# Mutations at the interface of a minibinder with an ArsR-type domain

## The starting design

The target is an HTH arsR-type domain-containing protein from Methanocorpusculaceae, and the binder is a 79-residue minibinder. All structures and binding effects here are computed, not measured, and may be mistaken.

Target sequence: MTEQIFKALGDATRLRIVALLMQRELCVCEVMDCLDLSQPNASRHLTILKNAGVLSGRKQAQWAYYKISETFPEELYQYLSKTAPEIPGYAAAIERLHNSTAAEKCGCTHEEKKS

Starting binder: DDDDEDEAALEAMARELAREYGVDDDQVQVFLLIARFFAHVVLRRFGPEEEDEEERRERIFEMLFDLIEDEAEDLVEQQ

This is the structural model for those sequences.
Amino acid sequence: MTEQIFKALGDATRLRIVALLMQRELCVCEVMDCLDLSQPNASRHLTILKNAGVLSGRKQAQWAYYKISETFPEELYQYLSKTAPEIPGYAAAIERLHNSTAAEKCGCTHEEKKS
Amino acid sequence: DDDDEDEAALEAMARELAREYGVDDDQVQVFLLIARFFAHVVLRRFGPEEEDEEERRERIFEMLFDLIEDEAEDLVEQQ
């Protein structure tokens, strides 16, 4: 179990994905935009992280949303949160997230409009 | 403390292996962050109760080696 988390986090792209999701819940399109990933590549990484227990996913309408799992070990979360700025590409990814309009362009926004 | 010595040993190993496998220093920083987590949190809190410190160090090294090897394969595929 702990080895799964270690291997899942031992990829530069997956570590950047985790850093983004520590900011807020994101859909696949937002992850793709922030990190310049193809949909199959982004989905593969997100699935690996979910299967390792790092992320939880939910389906809302036709979109998949991801967040850091509530079962993710608290000590790991705190350690990663403190060290995330050391991840290569962290600042650029966070800046892209803050400026991102990918959810609106992709249509993976909230479903509040139609109740 | 012995935790500081373990971190230094892991860092030295990771950098040597990364050079042997052609992994960039930026990507090594990612692996070191995860290796530090493994050493400080996982092995202290979740390590097998029967393992020695030497066996735990060997497991950390093997895990780190696997990560560096996987990254080297990804870099080759991208180039």
């Amino acid at each position: 179990m702990t080895e799964q988390i270690f291997k899942a986090l031992g990829d530069a792209t997956r570590l950047r994905i985790v850093a983004l999701l520590m900011q807020r819940e994101l859909c696949v399109c937002e992850v793709m935009d922030c990190l310049d990933l193809s949909q199959p590549n982004a989905s593969r990484h997100l699935t690996i992280l979910k299967n390792a227990g790092v992320l939880s996913g939910r389906k809302q309408a036709q979109w998949a949303y991801y967040k850091i799992s509530e079962t993710f070990p608290e000590e790991l979360y705190q350690y990663l949160s403190k060290t995330a700025p050391e991840i290569p590409g962290y600042a650029a990814a966070i800046e892209r997230l803050h400026n991102s309009t990918a959810a609106e362009k992709c249509g993976c926004t909230h479903e509040e409009k139609k109740s | 403390d012995d935790d500081d010595e373990d971190e230094a040993a892991l860092e030295a190993m990771a950098r040597e292996l990364a050079r042997e496998y052609g992994v960039d220093d930026d990507q090594v920083q990612v692996f070191l962050l995860i290796a530090r987590f493994f050493a400080h949190v996982v092995l202290r809190r979740f390590g097998p109760e029967e393992e020695d410190e030497e066996e735990r160090r060997e497991r950390i090294f093997e895990m780190l080696f696997d990560l560096i090897e996987d990254e080297a394969e990804d870099l080759v595929e991208q180039q």

Binder helix 2 makes most of the contacts. Its Val30, Leu33, Ile34, Phe37 and Phe38 cover a largely nonpolar target surface that includes Phe6, Leu9, Leu15, Leu76, Tyr79, Ile87 and Pro88. Binder helix 3 runs past target Phe6, Gly10 and Asp11. Salt bridges join binder Arg36, Arg45 and Arg59 to target Glu86, Glu75 and Glu3, respectively.

Each round mutates the running best, initially this design, and is compared with it.

## Helix 2 and the acidic rim

Round 1 tests R45E in helix 2, where the arginine forms a salt bridge with target Glu75. Predicted affinity is about the same. The glutamate still touches Glu75 despite their like charges, which suggests that this bridge contributes little.

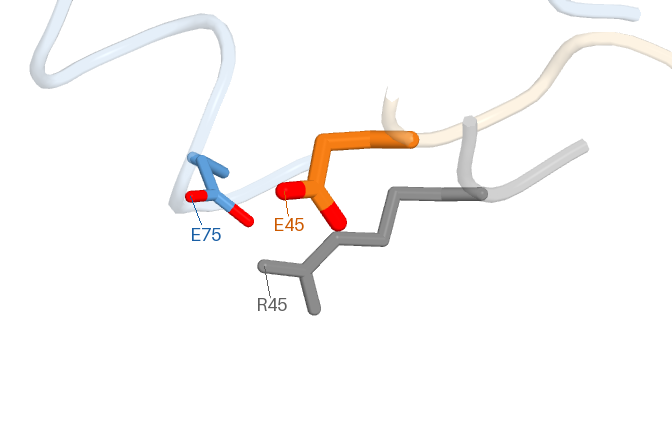
R45E beside target Glu75, with the old side chain in gray, the new one in orange and target residues in blue. Each close-up shows one of several predicted models, with close polar atoms joined by dashes; the text counts only contacts that most of the models share.

Round 2 makes I34L+F37Y. Binder Ile34 contacts target Phe6, Leu9 and Leu15, and Phe37 rests on Leu76 and Tyr79. The prediction hardly moves. Leu34 trades Leu15 for Gly10, while Tyr37 also reaches target Phe6 and Leu80 and hydrogen-bonds to Thr83. These added contacts bring no clear net benefit, and the pair is not kept.

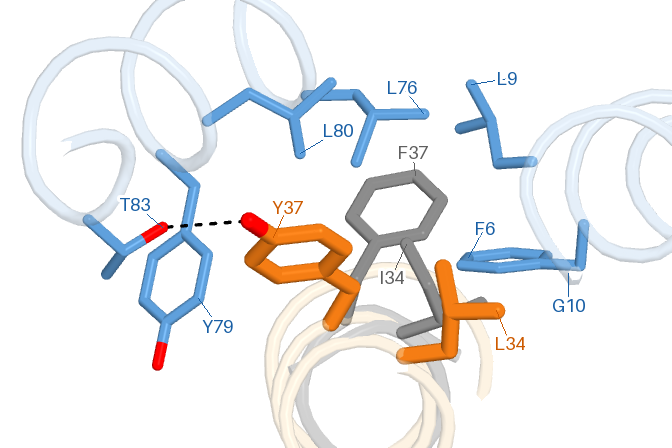
I34L+F37Y among target Phe6, Leu9, Leu76, Tyr79 and Thr83.

In round 3, R36H+F38H replaces the arginine paired with target Glu86 and a phenylalanine lying against target Phe6. Predicted affinity falls. The variant has no reliable pose, so new contacts cannot be read, and this round cannot separate the two mutations.

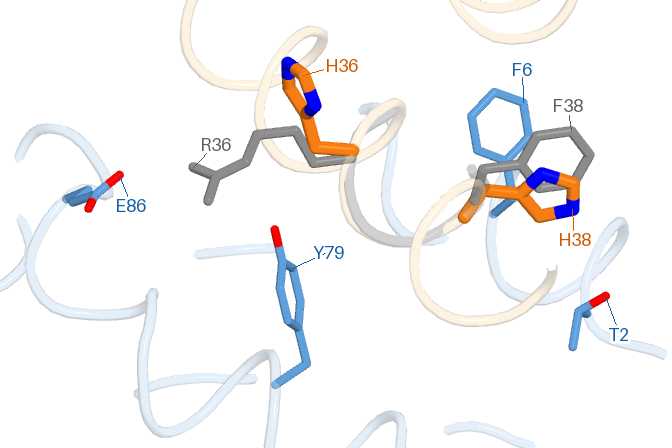
R36H+F38H with target Phe6, Tyr79 and Glu86.

Round 4 introduces R59F in helix 3, at the salt bridge to target Glu3. It is computed to be unfavorable, and the pose is again uncertain. Loss of the charge pair is one possible cause, and disturbance of the binder by a bulky ring is another.

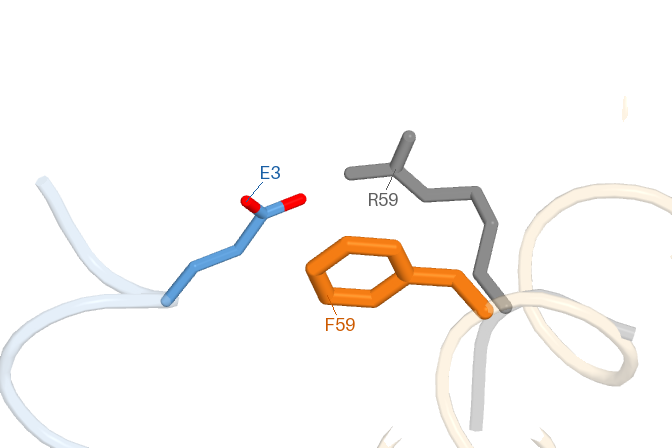
R59F near target Glu3, with the variant overlaid on the earlier pose.

Round 5 applies A35G to a helix 2 residue with no stable target contact. Predicted affinity is essentially unchanged. The glycine makes no stable contact either, so the missing methyl group appears to matter little. The starting design remains the running best.

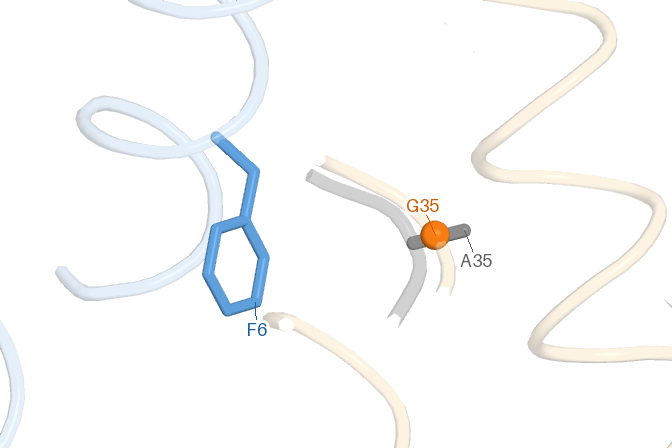
A35G near target Phe6.

## Around the Gly10 loop and Arg16

Round 6 tests E71M in helix 3, where the glutamate lies close to the like charge of target Asp11. Predicted affinity rises sharply, and this becomes the running best. Met71 settles against target Gly10, probably replacing repulsion with nonpolar contact.

The pose also shifts. Binder Asp26 forms a salt bridge with target Arg16, and binder Gln27 hydrogen-bonds to the Gly10 backbone. The Arg36 bridge to target Glu86 and the contacts with target Thr2 disappear.

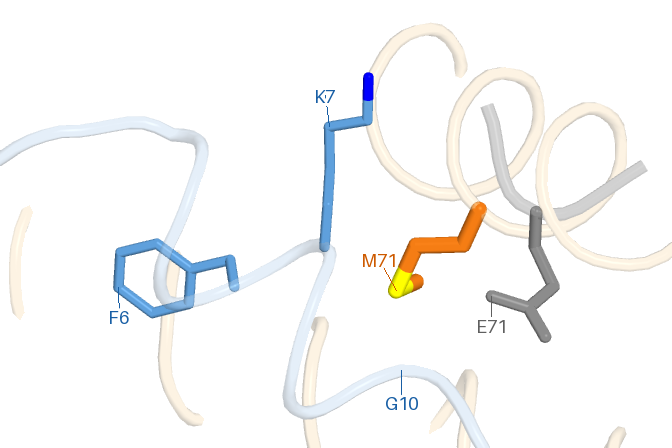
E71M with target Phe6, Lys7 and Gly10, the old binder overlaid on the new pose.

Round 7 makes D26G in helix 2, where the aspartate pairs with target Arg16 and contacts Pro88. Predicted affinity is much lower. Glycine only grazes Pro88, and the binder also loses the Gln27 hydrogen bond and a bridge from its Asp74 to target Lys7. The carboxylate likely anchors this end of the helix.

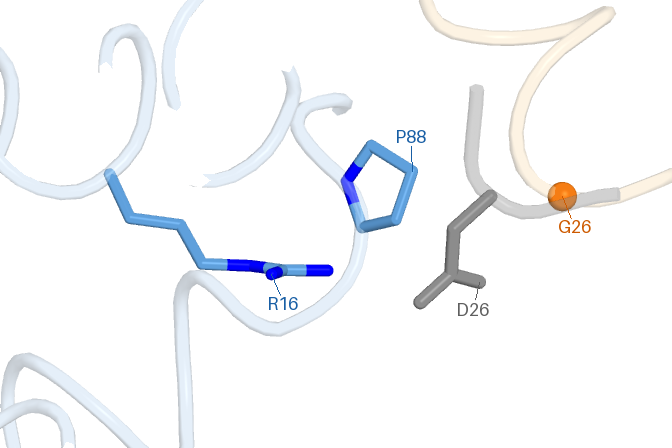
D26G with target Arg16 and Pro88.

In round 8, L67Y replaces a helix 3 leucine that rests on target Phe6. The variant comes out far behind in the prediction. Tyr67 contacts target Phe6 and Lys7 and hydrogen-bonds to the Phe6 backbone, so the contacts do not explain the loss. The ring may be too bulky here.

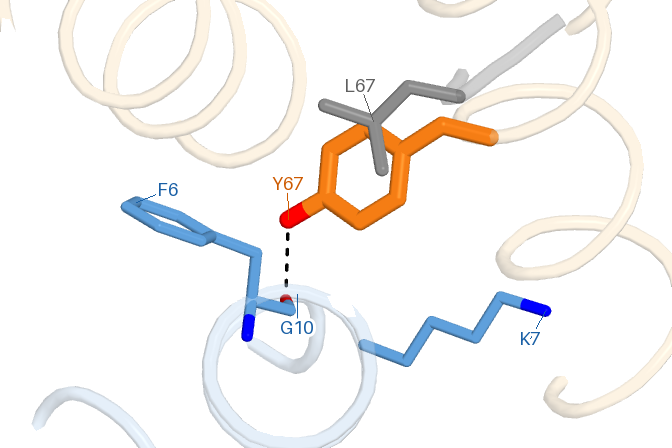
L67Y with target Phe6, Lys7 and Gly10.

Round 9 combines D26I+D74P, replacing the aspartates paired with target Arg16 and Lys7, respectively. Predicted affinity falls steeply. Ile26 keeps the Pro88 contact but cannot form a salt bridge, and Pro74 has no stable target contact, although binder Asp70 takes over Lys7. The lost charges and a proline within helix 3 could each contribute.

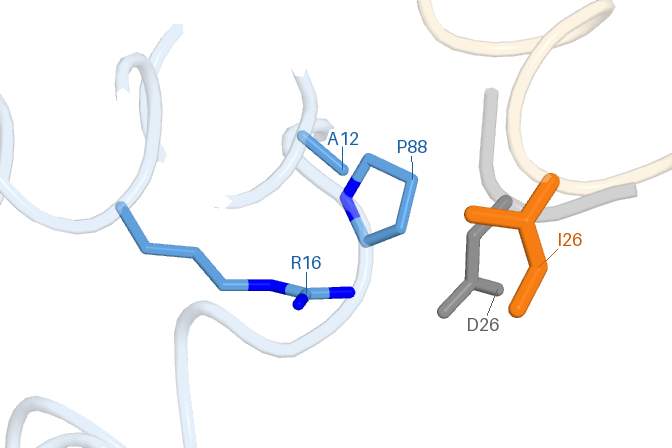
D26I with target Ala12, Arg16 and Pro88.

## The face along Tyr79 and Glu86

Round 10 tests R36H alone, at an arginine that now only brushes target Tyr79. The computed effect is neutral, and the mutation is not kept. Histidine makes the same marginal contact. This points toward F38H as the cause in round 3, though the pose has changed since then.

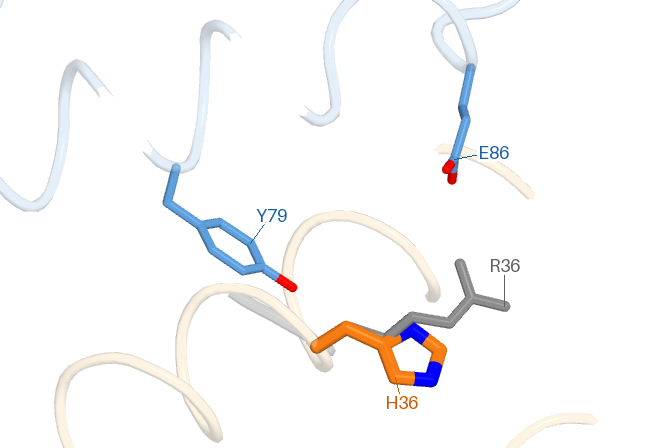
R36H with target Tyr79 and Glu86.

Round 11 makes L33V+F37R in helix 2. Binder Leu33 contacts target Glu86 and Ile87, while Phe37 sits among Phe6, Leu9, Leu76, Tyr79 and Leu80. The pair is computed to be strongly unfavorable and yields no dependable pose. Shortening one nonpolar side chain while charging its neighbor may be too much together, but neither is isolated here.

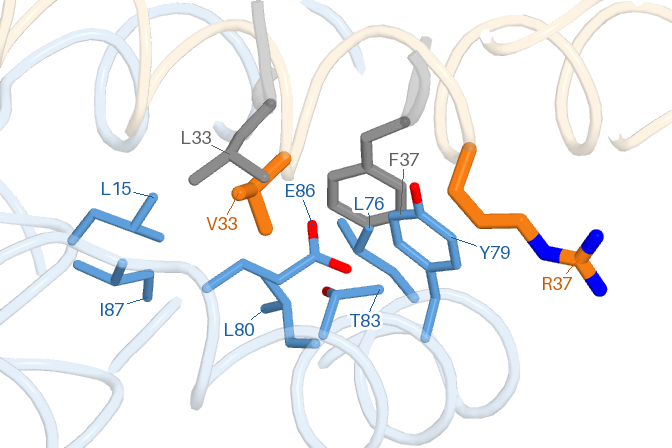
L33V+F37R with target Leu15, Leu76, Tyr79, Glu86 and Ile87.

In round 12, L33P+F38A changes the same leucine and the ring that meets target Phe6. Predicted affinity is far lower, with the binder's placement uncertain. Proline may distort helix 2 and alanine removes an aromatic contact, so either could be responsible.

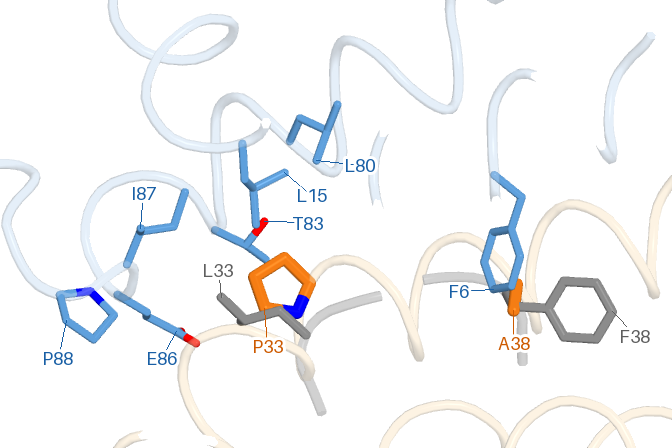
L33P+F38A with target Phe6, Leu15, Glu86 and Ile87.

## The periphery of helices 2 and 3

Round 13 introduces R44N at a helix 2 position with no lasting target contact. Predicted affinity stays about level. Asparagine also stays clear of the target, which probably explains the indifference, and it is not carried forward.

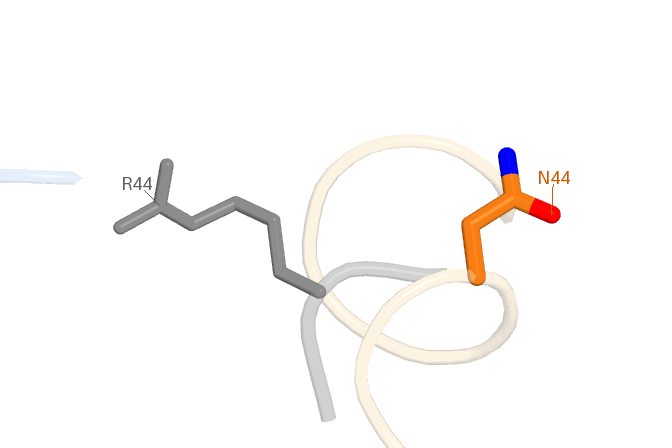
R44N, with no target residue near enough to be drawn.

Round 14 tests D74V in helix 3, at the salt bridge to target Lys7. The variant comes out behind in the prediction. Valine only skims target Arg14, and binder Asp70 again pairs with Lys7. As in round 9, that replacement bridge seems not to compensate.

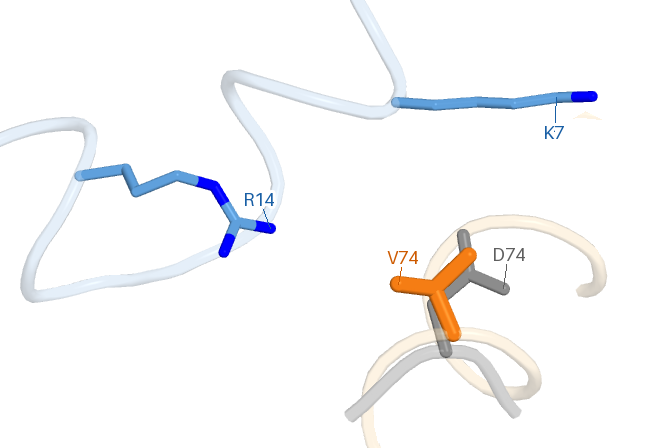
D74V with target Lys7 and Arg14.

## The central contacts of helix 2

Round 15 makes F38Y at the ring lying against target Phe6. Predicted affinity is higher, and the mutation joins E71M in the running best. Tyr38 keeps the Phe6 contact, while binder Val41 and Val42 gain contacts with target Tyr79 and Phe6, respectively. The hydroxyl shows no hydrogen bond to the target, so the benefit may come from closer seating of the helix.

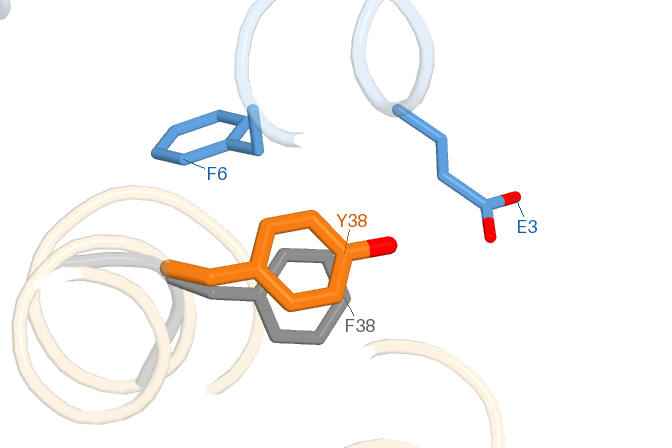
F38Y with target Glu3 and Phe6.

Round 16 combines V30A+L33I. Binder Val30 touches target Gly10, Asp11, Ala12, Leu15 and Pro88, and Leu33 touches Glu86 and Ile87. The pair is computed to be favorable and is carried forward. Ala30 retains only Asp11 and Ala12, while Ile33 adds Leu15 and Tyr79, with a backbone hydrogen bond to the latter. Binder Arg36 regains its bridge to target Glu86. The smaller alanine may give isoleucine room, but the credit belongs to the pair.

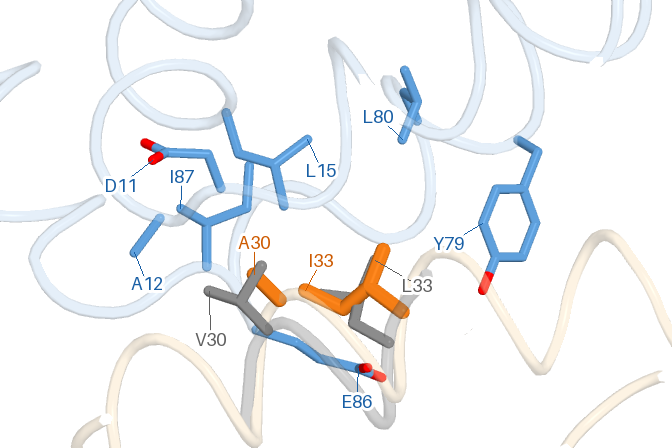
V30A+L33I with target Asp11, Ala12, Leu15, Tyr79 and Ile87.

Round 17 tests F37R alone, where the ring contacts target Phe6, Glu75, Leu76 and Tyr79. Predicted affinity barely changes, and the running best stands. Arginine loses Leu76 but keeps the other contacts and forms a salt bridge with Glu75, plausibly an even trade. The loss in round 11 may therefore reflect L33V, the combination or the different surrounding residues.

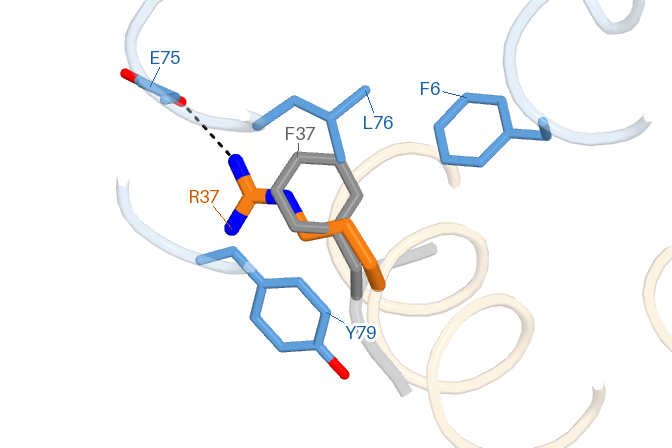
F37R with target Phe6, Glu75, Leu76 and Tyr79.

## The final complex

The best design carries V30A+L33I+F38Y+E71M. Its predicted affinity is far higher than that of the starting design, and its interface is modelled with confidence.

Final binder: DDDDEDEAALEAMARELAREYGVDDDQVQAFLIIARFYAHVVLRRFGPEEEDEEERRERIFEMLFDLIEDMAEDLVEQQ

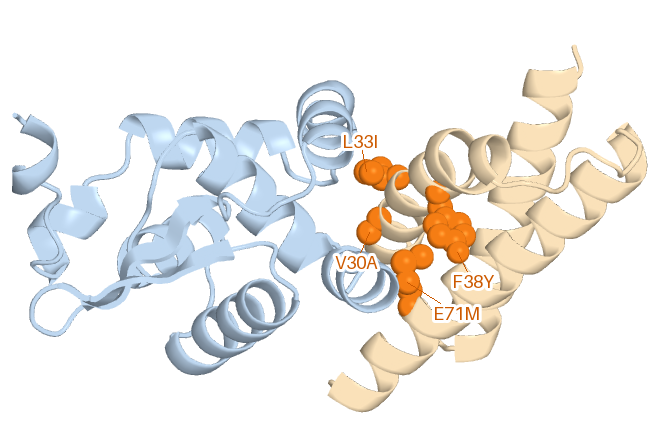
The final complex, with the target in pale blue, the binder in pale orange and the mutated side chains as orange spheres.

## What the target wants from a binder

The predictions favor a nonpolar helical face over target Phe6, Leu9, Leu15, Tyr79 and Ile87. On the binder, that means Ala30 together with Ile33, an aliphatic side chain at 34 and an aromatic ring at 38, preferably tyrosine. Position 37 takes a large side chain, with phenylalanine and arginine comparable in the final setting.

Beside target Gly10 and Asp11, the predictions strongly favor methionine over glutamate at binder position 71. They favor aspartates at 26 and 74, facing target Arg16 and Lys7. Binder positions 35, 36, 44 and 45 tolerate the single mutations tried.

The predictions argue against removing those aspartates, placing tyrosine at 67 and, in the starting pose, placing phenylalanine at 59. Proline in either contact helix, histidine or alanine at 38, and valine at 33 also look risky, though each is tested only alongside another mutation.